User: An arginine on one of this target's helices lies right under a helix of my 88-residue minibinder. The target is an oxidoreductase from Pseudomonadota, probably involved in sulfite reduction.

Target: MKIIAASAAPASAETENTLQIANDADLAALAASGALQGVQRIELQFPKFTDGRAYSQALLLRRRYQFAGDIRATGDVLIDQLVHMHRSGFSSAVLAEGVDPTAAERQFARFQGFYQGDVLEPRPHFAREAA

Starting binder: GDEVEEEAEDLFFIIYLYVDVMFHYYKNRDPKGLKYVLLQYDDIKRLKNEISERIREEGDEELEEELEYPWYYFEKIYRKFKRAVEKQ

This is the structural model for those sequences.
Amino acid sequence: MKIIAASAAPASAETENTLQIANDADLAALAASGALQGVQRIELQFPKFTDGRAYSQALLLRRRYQFAGDIRATGDVLIDQLVHMHRSGFSSAVLAEGVDPTAAERQFARFQGFYQGDVLEPRPHFAREAA
Amino acid sequence: GDEVEEEAEDLFFIIYLYVDVMFHYYKNRDPKGLKYVLLQYDDIKRLKNEISERIREEGDEELEEELEYPWYYFEKIYRKFKRAVEKQ
Repeated sequence: MKIIAASAAPASAETENTLQIANDADLAALAASGALQGVQRIELQFPKFTDGRAYSQALLLRRRYQFAGDIRATGDVLIDQLVHMHRSGFSSAVLAEGVDPTAAERQFARFQGFYQGDVLEPRPHFAREAA
Repeated sequence: GDEVEEEAEDLFFIIYLYVDVMFHYYKNRDPKGLKYVLLQYDDIKRLKNEISERIREEGDEELEEELEYPWYYFEKIYRKFKRAVEKQ
């Protein structure tokens, strides 16, 4: 999952073929209208970190509508939500202002079974292919 | 019909993911993350109620049972995690 600091978000030329979907949007109606066709990135909204509607939107985009592009979390995106976002189908997140992106890397290392946190088993090198 | 069956199936995957995420935070001793995940319950319940209403309008009693049975066990799991966070 790609993590983007708030200060880096506007610098990206990644806006082509990006669709912003409000967290109260009728996803079925958008899909039926053809709005998802040709889209390379969908931005889902977290107006507050306590608003969880976007997690289900991401899951449905991946599972029901088989969207293969980037699904990006935006808005009030905090470190403690990133594993939940990743498991819901998000592939990138723009952190809220003032949130340290290096904390995101530690969060994922803590929850992934092939990182150093699995110290009783072979190291991350065991996950590398032995050709 | 088929559309309501697909919605019920989507709800099962949403529930499965939610349970998996709750277990993940619990096993990793992350009560703050678990607390945040637990806040999503109301959104999932609202979706379940909407789907249940459509199932009843179609009169599909078999699908209704297929939804309510796993929902019952999900509720028990959710309540266990909620109590675990409240004890901290």

Model: That is target Arg87, beside binder helix 1. All structures and binding effects here are computed predictions, not experimental results.

User: Take p.Asp10Glu + p.Asn28Phe. Binder Asp10 touches target Leu60 and forms salt bridges with Arg63 and Arg64; binder Asn28 rests on target Phe111.

Model: This mutant is expected to hurt, so the starting sequence remains the working design. No reliable pose emerges to explain why.

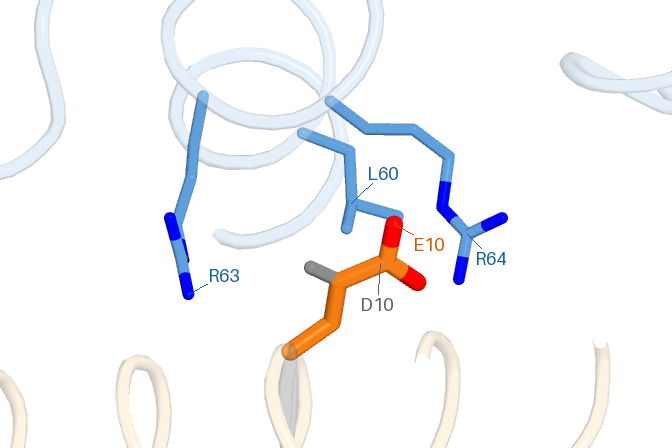
p.Asp10Glu overlaid on the earlier pose near target Leu60, Arg63 and Arg64, with the old side chain gray, the new orange and the target blue. Each close-up shows one of several predicted models, with close polar atoms joined by dashes; the text counts only contacts that most of the models share.

User: What about p.Asp10Tyr + p.His24Ala? Binder His24 contacts target Val83, Arg87 and Phe111, hydrogen-bonding to the arginine.

Model: The pair is predicted to be harmless but no better, and is not kept. Tyr10 retains target Leu60 and bonds to Ser56's backbone, while Ala24 makes little contact. Neither original side chain seems essential.

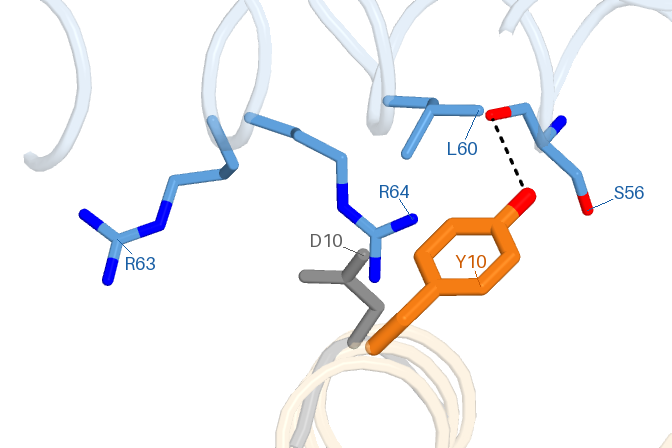
p.Asp10Tyr with target Ser56, Leu60, Arg63 and Arg64.

User: And p.Val21Gln + p.Asp43Tyr? Binder Val21 lies against target His84 and Arg87. On helix 2, Asp43 bonds to target Gly52's backbone, near the like-charged Asp51.

Model: They are predicted to diminish binding sharply. The pose is uncertain, though polar glutamine may suit valine's snug spot poorly.

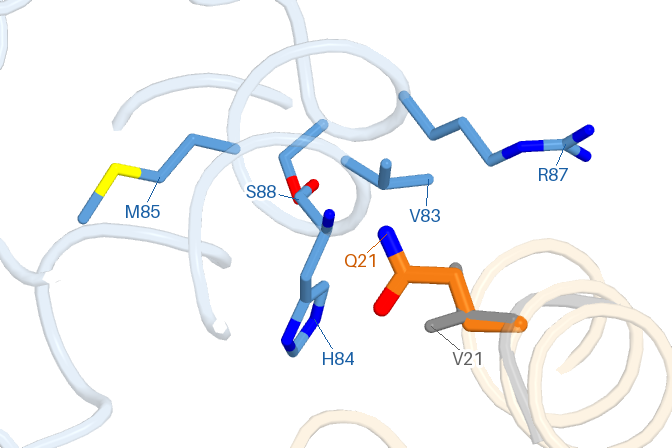
p.Val21Gln overlaid on the earlier pose near target His84 and Arg87.

User: In p.Glu6Met + p.Val37Lys, the old glutamate pairs with target Arg64 and the valine touches target His84.

Model: Expect this to hurt badly. The model finds no dependable placement; a lost salt bridge or a charge pressed against the histidine could contribute.

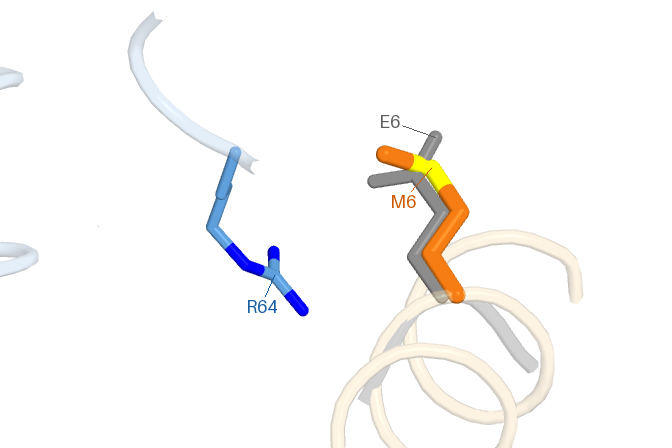
p.Glu6Met overlaid on the earlier pose near target Arg64.

User: How about p.Asp20Gly + p.Lys32Arg? These binder residues form salt bridges with target Arg87 and Asp80, respectively.

Model: The mutant is predicted to be harmful. Both bridges disappear, although Arg32 still touches target Asp80. Glycine may also loosen the helix.

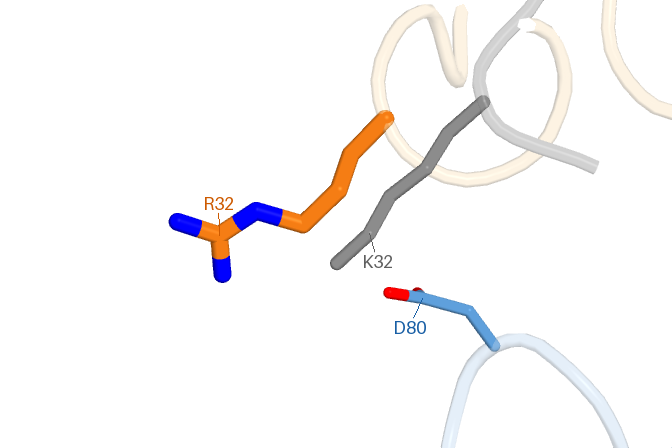
p.Lys32Arg with target Asp80.

User: Consider p.Ile14Phe + p.Tyr36Lys. Binder Ile14 meets target Leu59, and Tyr36 lies against target Phe49 and Asp80.

Model: This is predicted to be very harmful, with no trustworthy pose. Crowding at 14 or losing the ring at 36 might be responsible.

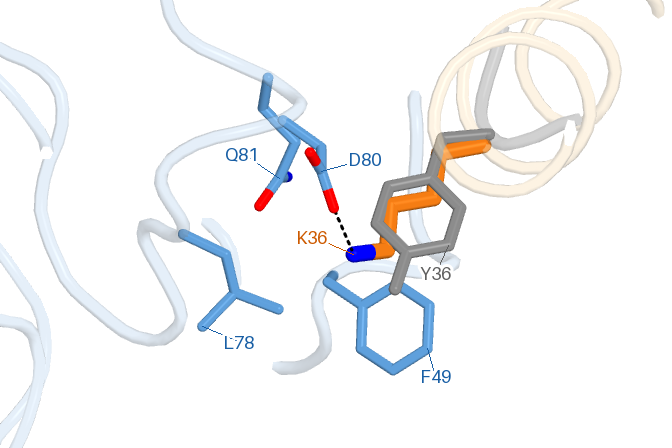
p.Tyr36Lys with target Phe49, Leu78, Asp80 and Gln81.

User: What of p.Asp30Glu + p.Tyr36Gly? Asp30, in a binder loop, sits near the like-charged target Asp80.

Model: Together they are expected to hurt. Glu30 gains a salt bridge to target Arg110, but Gly36 loses contact and binder Lys32 loses its bridge. The missing ring probably outweighs the gain.

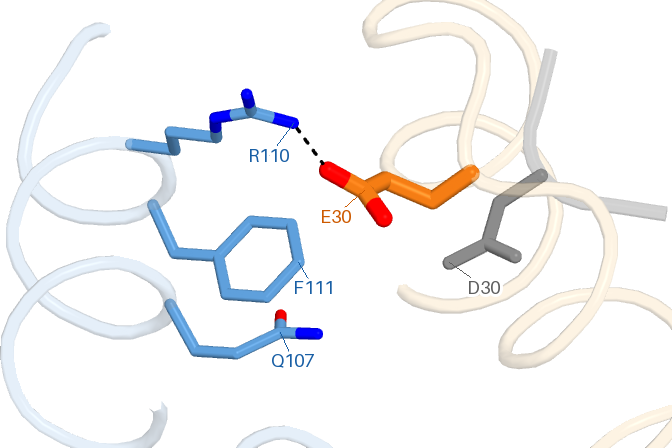
p.Asp30Glu with target Gln107, Arg110 and Phe111.

User: Try p.Glu6Gln + p.Tyr25His. Binder Tyr25 hydrogen-bonds to the target backbone at Asp80 and His84.

Model: Predicted binding is about unchanged, and the working design stays. Gln6 rests on target Arg64, and His25 only grazes Asp80, suggesting that the original polar contacts are dispensable.

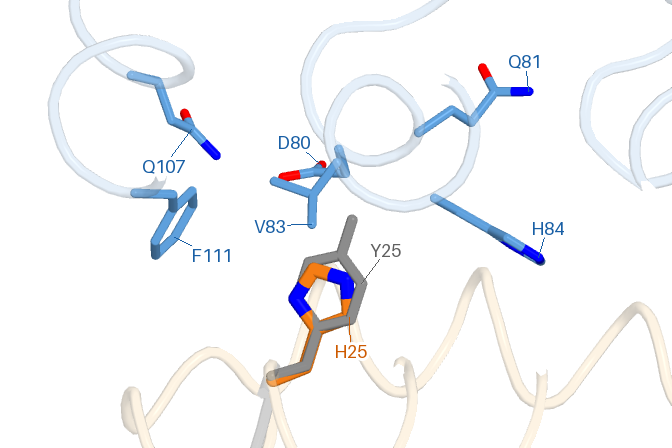
p.Tyr25His with target Asp80, Val83, His84 and Phe111.

User: And p.Phe13Tyr + p.Gln40Asn? Binder Phe13 leans on target Arg63. Gln40 touches target Gly52 and Tyr55, bonding to the glycine's backbone.

Model: This mutant is predicted to boost binding and becomes the working design. Tyr13 also reaches target Phe126 and Ala127, while the shorter Asn40 keeps its packing and bonds to Thr50's backbone. Either closer fit could account for the gain.

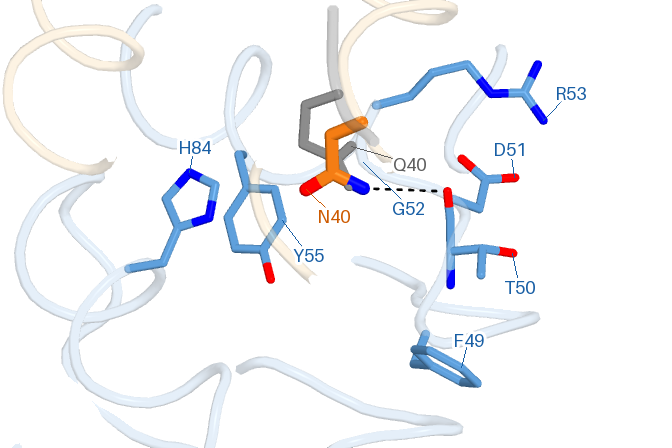
p.Gln40Asn with target Thr50, Gly52 and Tyr55.

User: Take p.Leu17Glu + p.Leu39Ala. Binder Leu17 sits among target Leu59, Arg87 and Ser88; Leu39 brushes target Phe49 and Thr50.

Model: The pair is expected to hurt greatly. Glu17 forms a salt bridge with target Arg87, and Ala39 touches Thr50. Burying a charge beside target Leu59 likely costs more than the bridge returns.

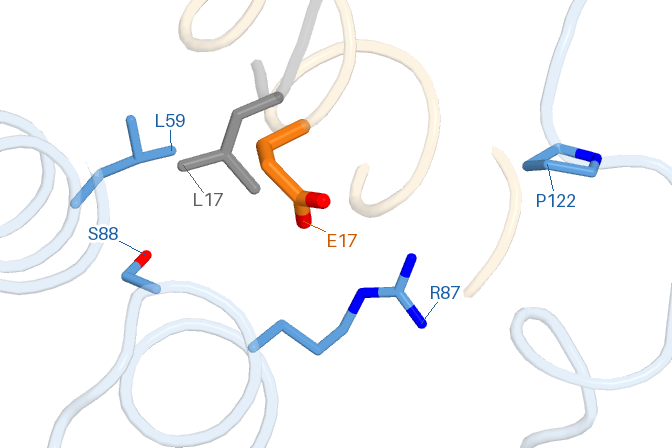
p.Leu17Glu with target Leu59, Arg87 and Ser88.

User: What about p.Asp10Glu + p.Leu17Phe, at positions that both face target leucines and arginines?

Model: They are predicted to diminish binding severely, leaving no credible pose. The ring may be too bulky, but Glu10 also appeared in an earlier unfavorable mutant.

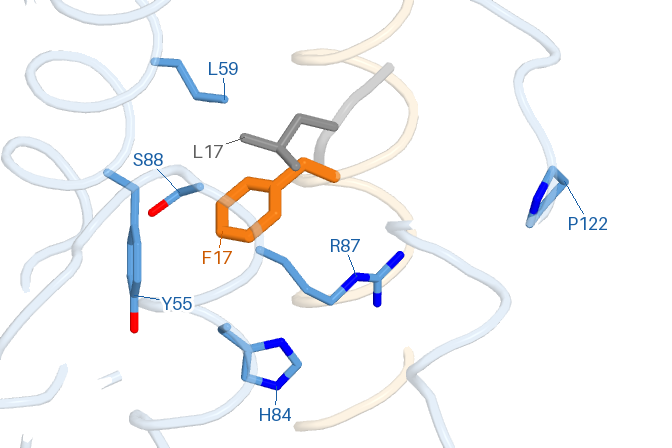
p.Leu17Phe overlaid on the earlier pose near target Leu59, Arg87 and Ser88.

User: How does p.Asp30Ser + p.Leu39Asn fare? Binder Asp30 now bonds to target Gln107 and pairs with Arg110.

Model: It is predicted to be harmful. Asn39 touches target Thr50, but Ser30 gives up both links and binder Lys32 loses its bridge, perhaps weakening that edge of the interface.

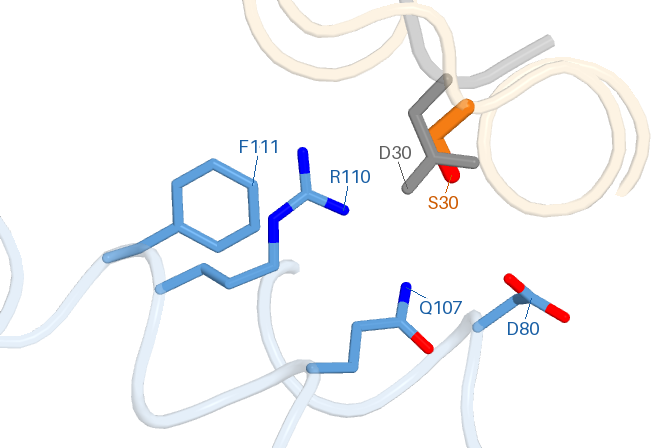
p.Asp30Ser with target Asp80, Gln107 and Arg110.

User: And p.Glu6Arg + p.Val21Leu, where the old residues meet target Arg64 and the His84/Arg87 pair?

Model: These are expected to hurt considerably. Arg6 hardly touches the target arginines, which may repel it. Leu21 keeps valine's partners, but binder Leu17 leaves target Leu59, so extra bulk may displace the helix.

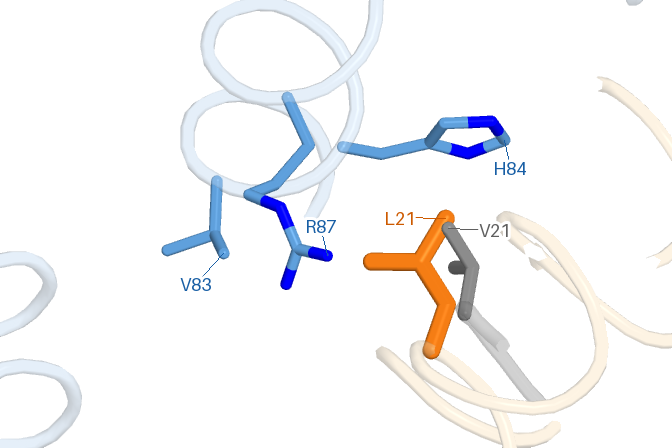
p.Val21Leu with target Val83, His84 and Arg87.

User: Consider p.Tyr16Arg + p.Asp43His. Binder Tyr16 touches target Pro124 and Phe126; Asp43 contacts target Gly52 and Arg53, still near Asp51.

Model: This is predicted to be helpful, and both replacements join the working design. The pose shifts and Arg16 makes no lasting contact. His43 keeps the packing and bonds to target Ser56. Relieving repulsion from Asp51 may help, though the earlier Tyr43 mutant shows that removing the charge is no guarantee.

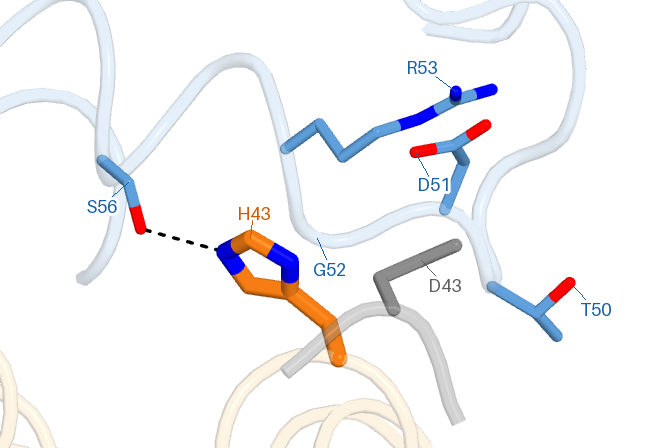
p.Asp43His with target Asp51, Gly52, Arg53 and Ser56.

User: What of p.Glu6Asp + p.Tyr36Arg? Binder Glu6 contacts target Arg64, and Tyr36 now covers target Phe49, Leu78 and Asp80.

Model: The mutant is predicted to be very harmful. Asp6 pairs with target Arg64, while Arg36 bonds to Gln81 but loses Leu78. Every mutant lacking Tyr36 fares worse, suggesting that this patch prefers a ring.

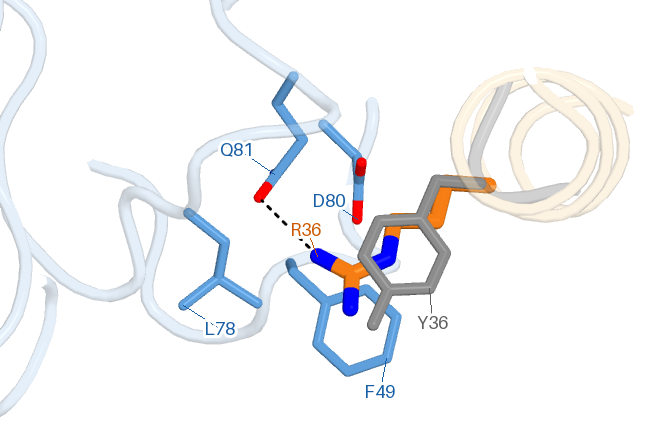
p.Tyr36Arg with target Phe49, Leu78, Asp80 and Gln81.

User: Try p.Lys32Arg + p.Leu63Gln. Binder Lys32 packs and pairs with target Asp80; binder Leu63, on helix 3, has no regular target partner.

Model: They are expected to hurt. Arg32 keeps the bridge without the packing, and Gln63 stays out of contact. Lysine may fit better, or the binder's fold may miss its leucine.

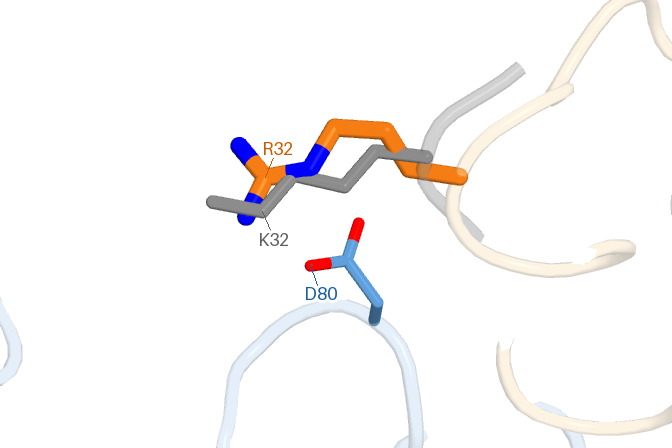
p.Lys32Arg with target Asp80.

User: And p.His24Ile + p.Lys87Asn? Binder His24 touches target Val83 and bonds to Arg87, while binder Lys87 is off the interface.

Model: This pair is expected to help and is carried forward. Ile24 lies against target Arg87 and Phe111, and binder Tyr25 also reaches Phe111. Nonpolar packing is the likely reason, although the noncontacting Asn87 could contribute.

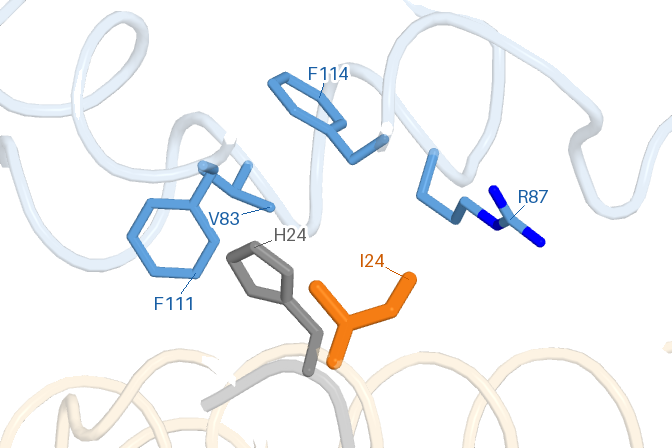
p.His24Ile with target Val83, Arg87 and Phe111.

User: What about p.Phe23Glu + p.Leu47Glu? Neither binder residue consistently touches the target.

Model: They are predicted to be harmless, without a gain, and are left out. Glu23 skims target Val119 and Glu47 contacts nothing, which probably explains the small effect.

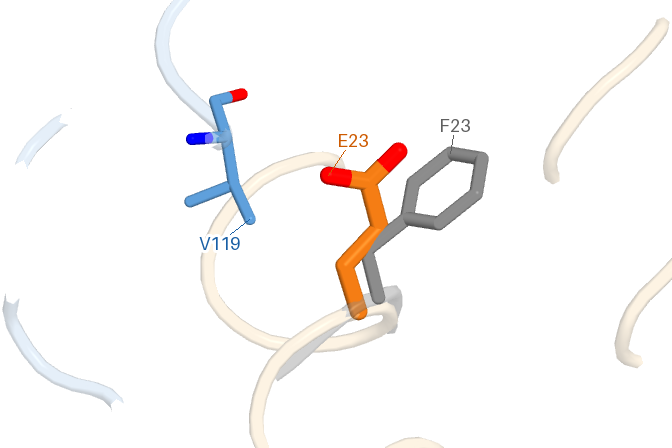
p.Phe23Glu with target Val119.

User: Which design comes out best, and what does this target want?

Model: The best carries p.Phe13Tyr + p.Tyr16Arg + p.His24Ile + p.Gln40Asn + p.Asp43His + p.Lys87Asn. It is predicted to bind far better than the start, with a confidently modelled interface.

Final binder: GDEVEEEAEDLFYIIRLYVDVMFIYYKNRDPKGLKYVLLNYDHIKRLKNEISERIREEGDEELEEELEYPWYYFEKIYRKFKRAVENQ

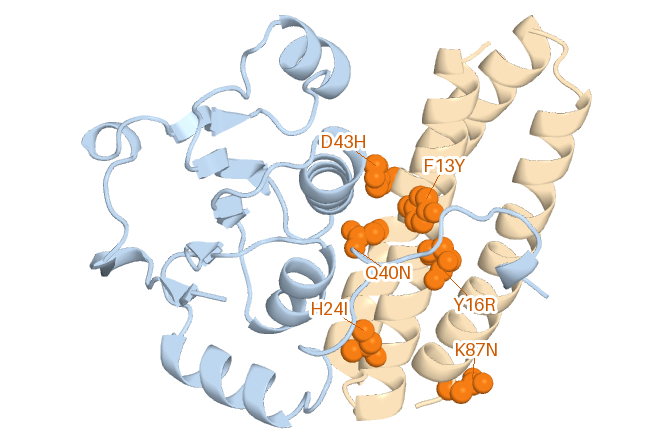
The final complex, with the target pale blue, the binder pale orange and changed side chains as orange spheres.

Model: The predictions favor aliphatic side chains along binder helix 1: Ile14 and Leu17 against target Leu59, and Val21 and Ile24 around target Arg87. Binder Tyr13 covers target Arg63. Acids at binder 6, 9 and 10 face target Arg64, though some neutral replacements are tolerated.

They also favor binder Asp30 near target Gln107, Lys32 at target Asp80, and aromatic Tyr36 over target Phe49 and Leu78. Binder Asn40 and His43 supply hydrogen bonds around target Gly52 and Ser56.

Since replacements come in pairs, individual effects remain inferences. Still, the predictions argue against added bulk at binder 14, 17 or 21, polar groups at 17 or 21, positive charge at 6 or 37, and removing the ring at 36, even when a new salt bridge comes with the change.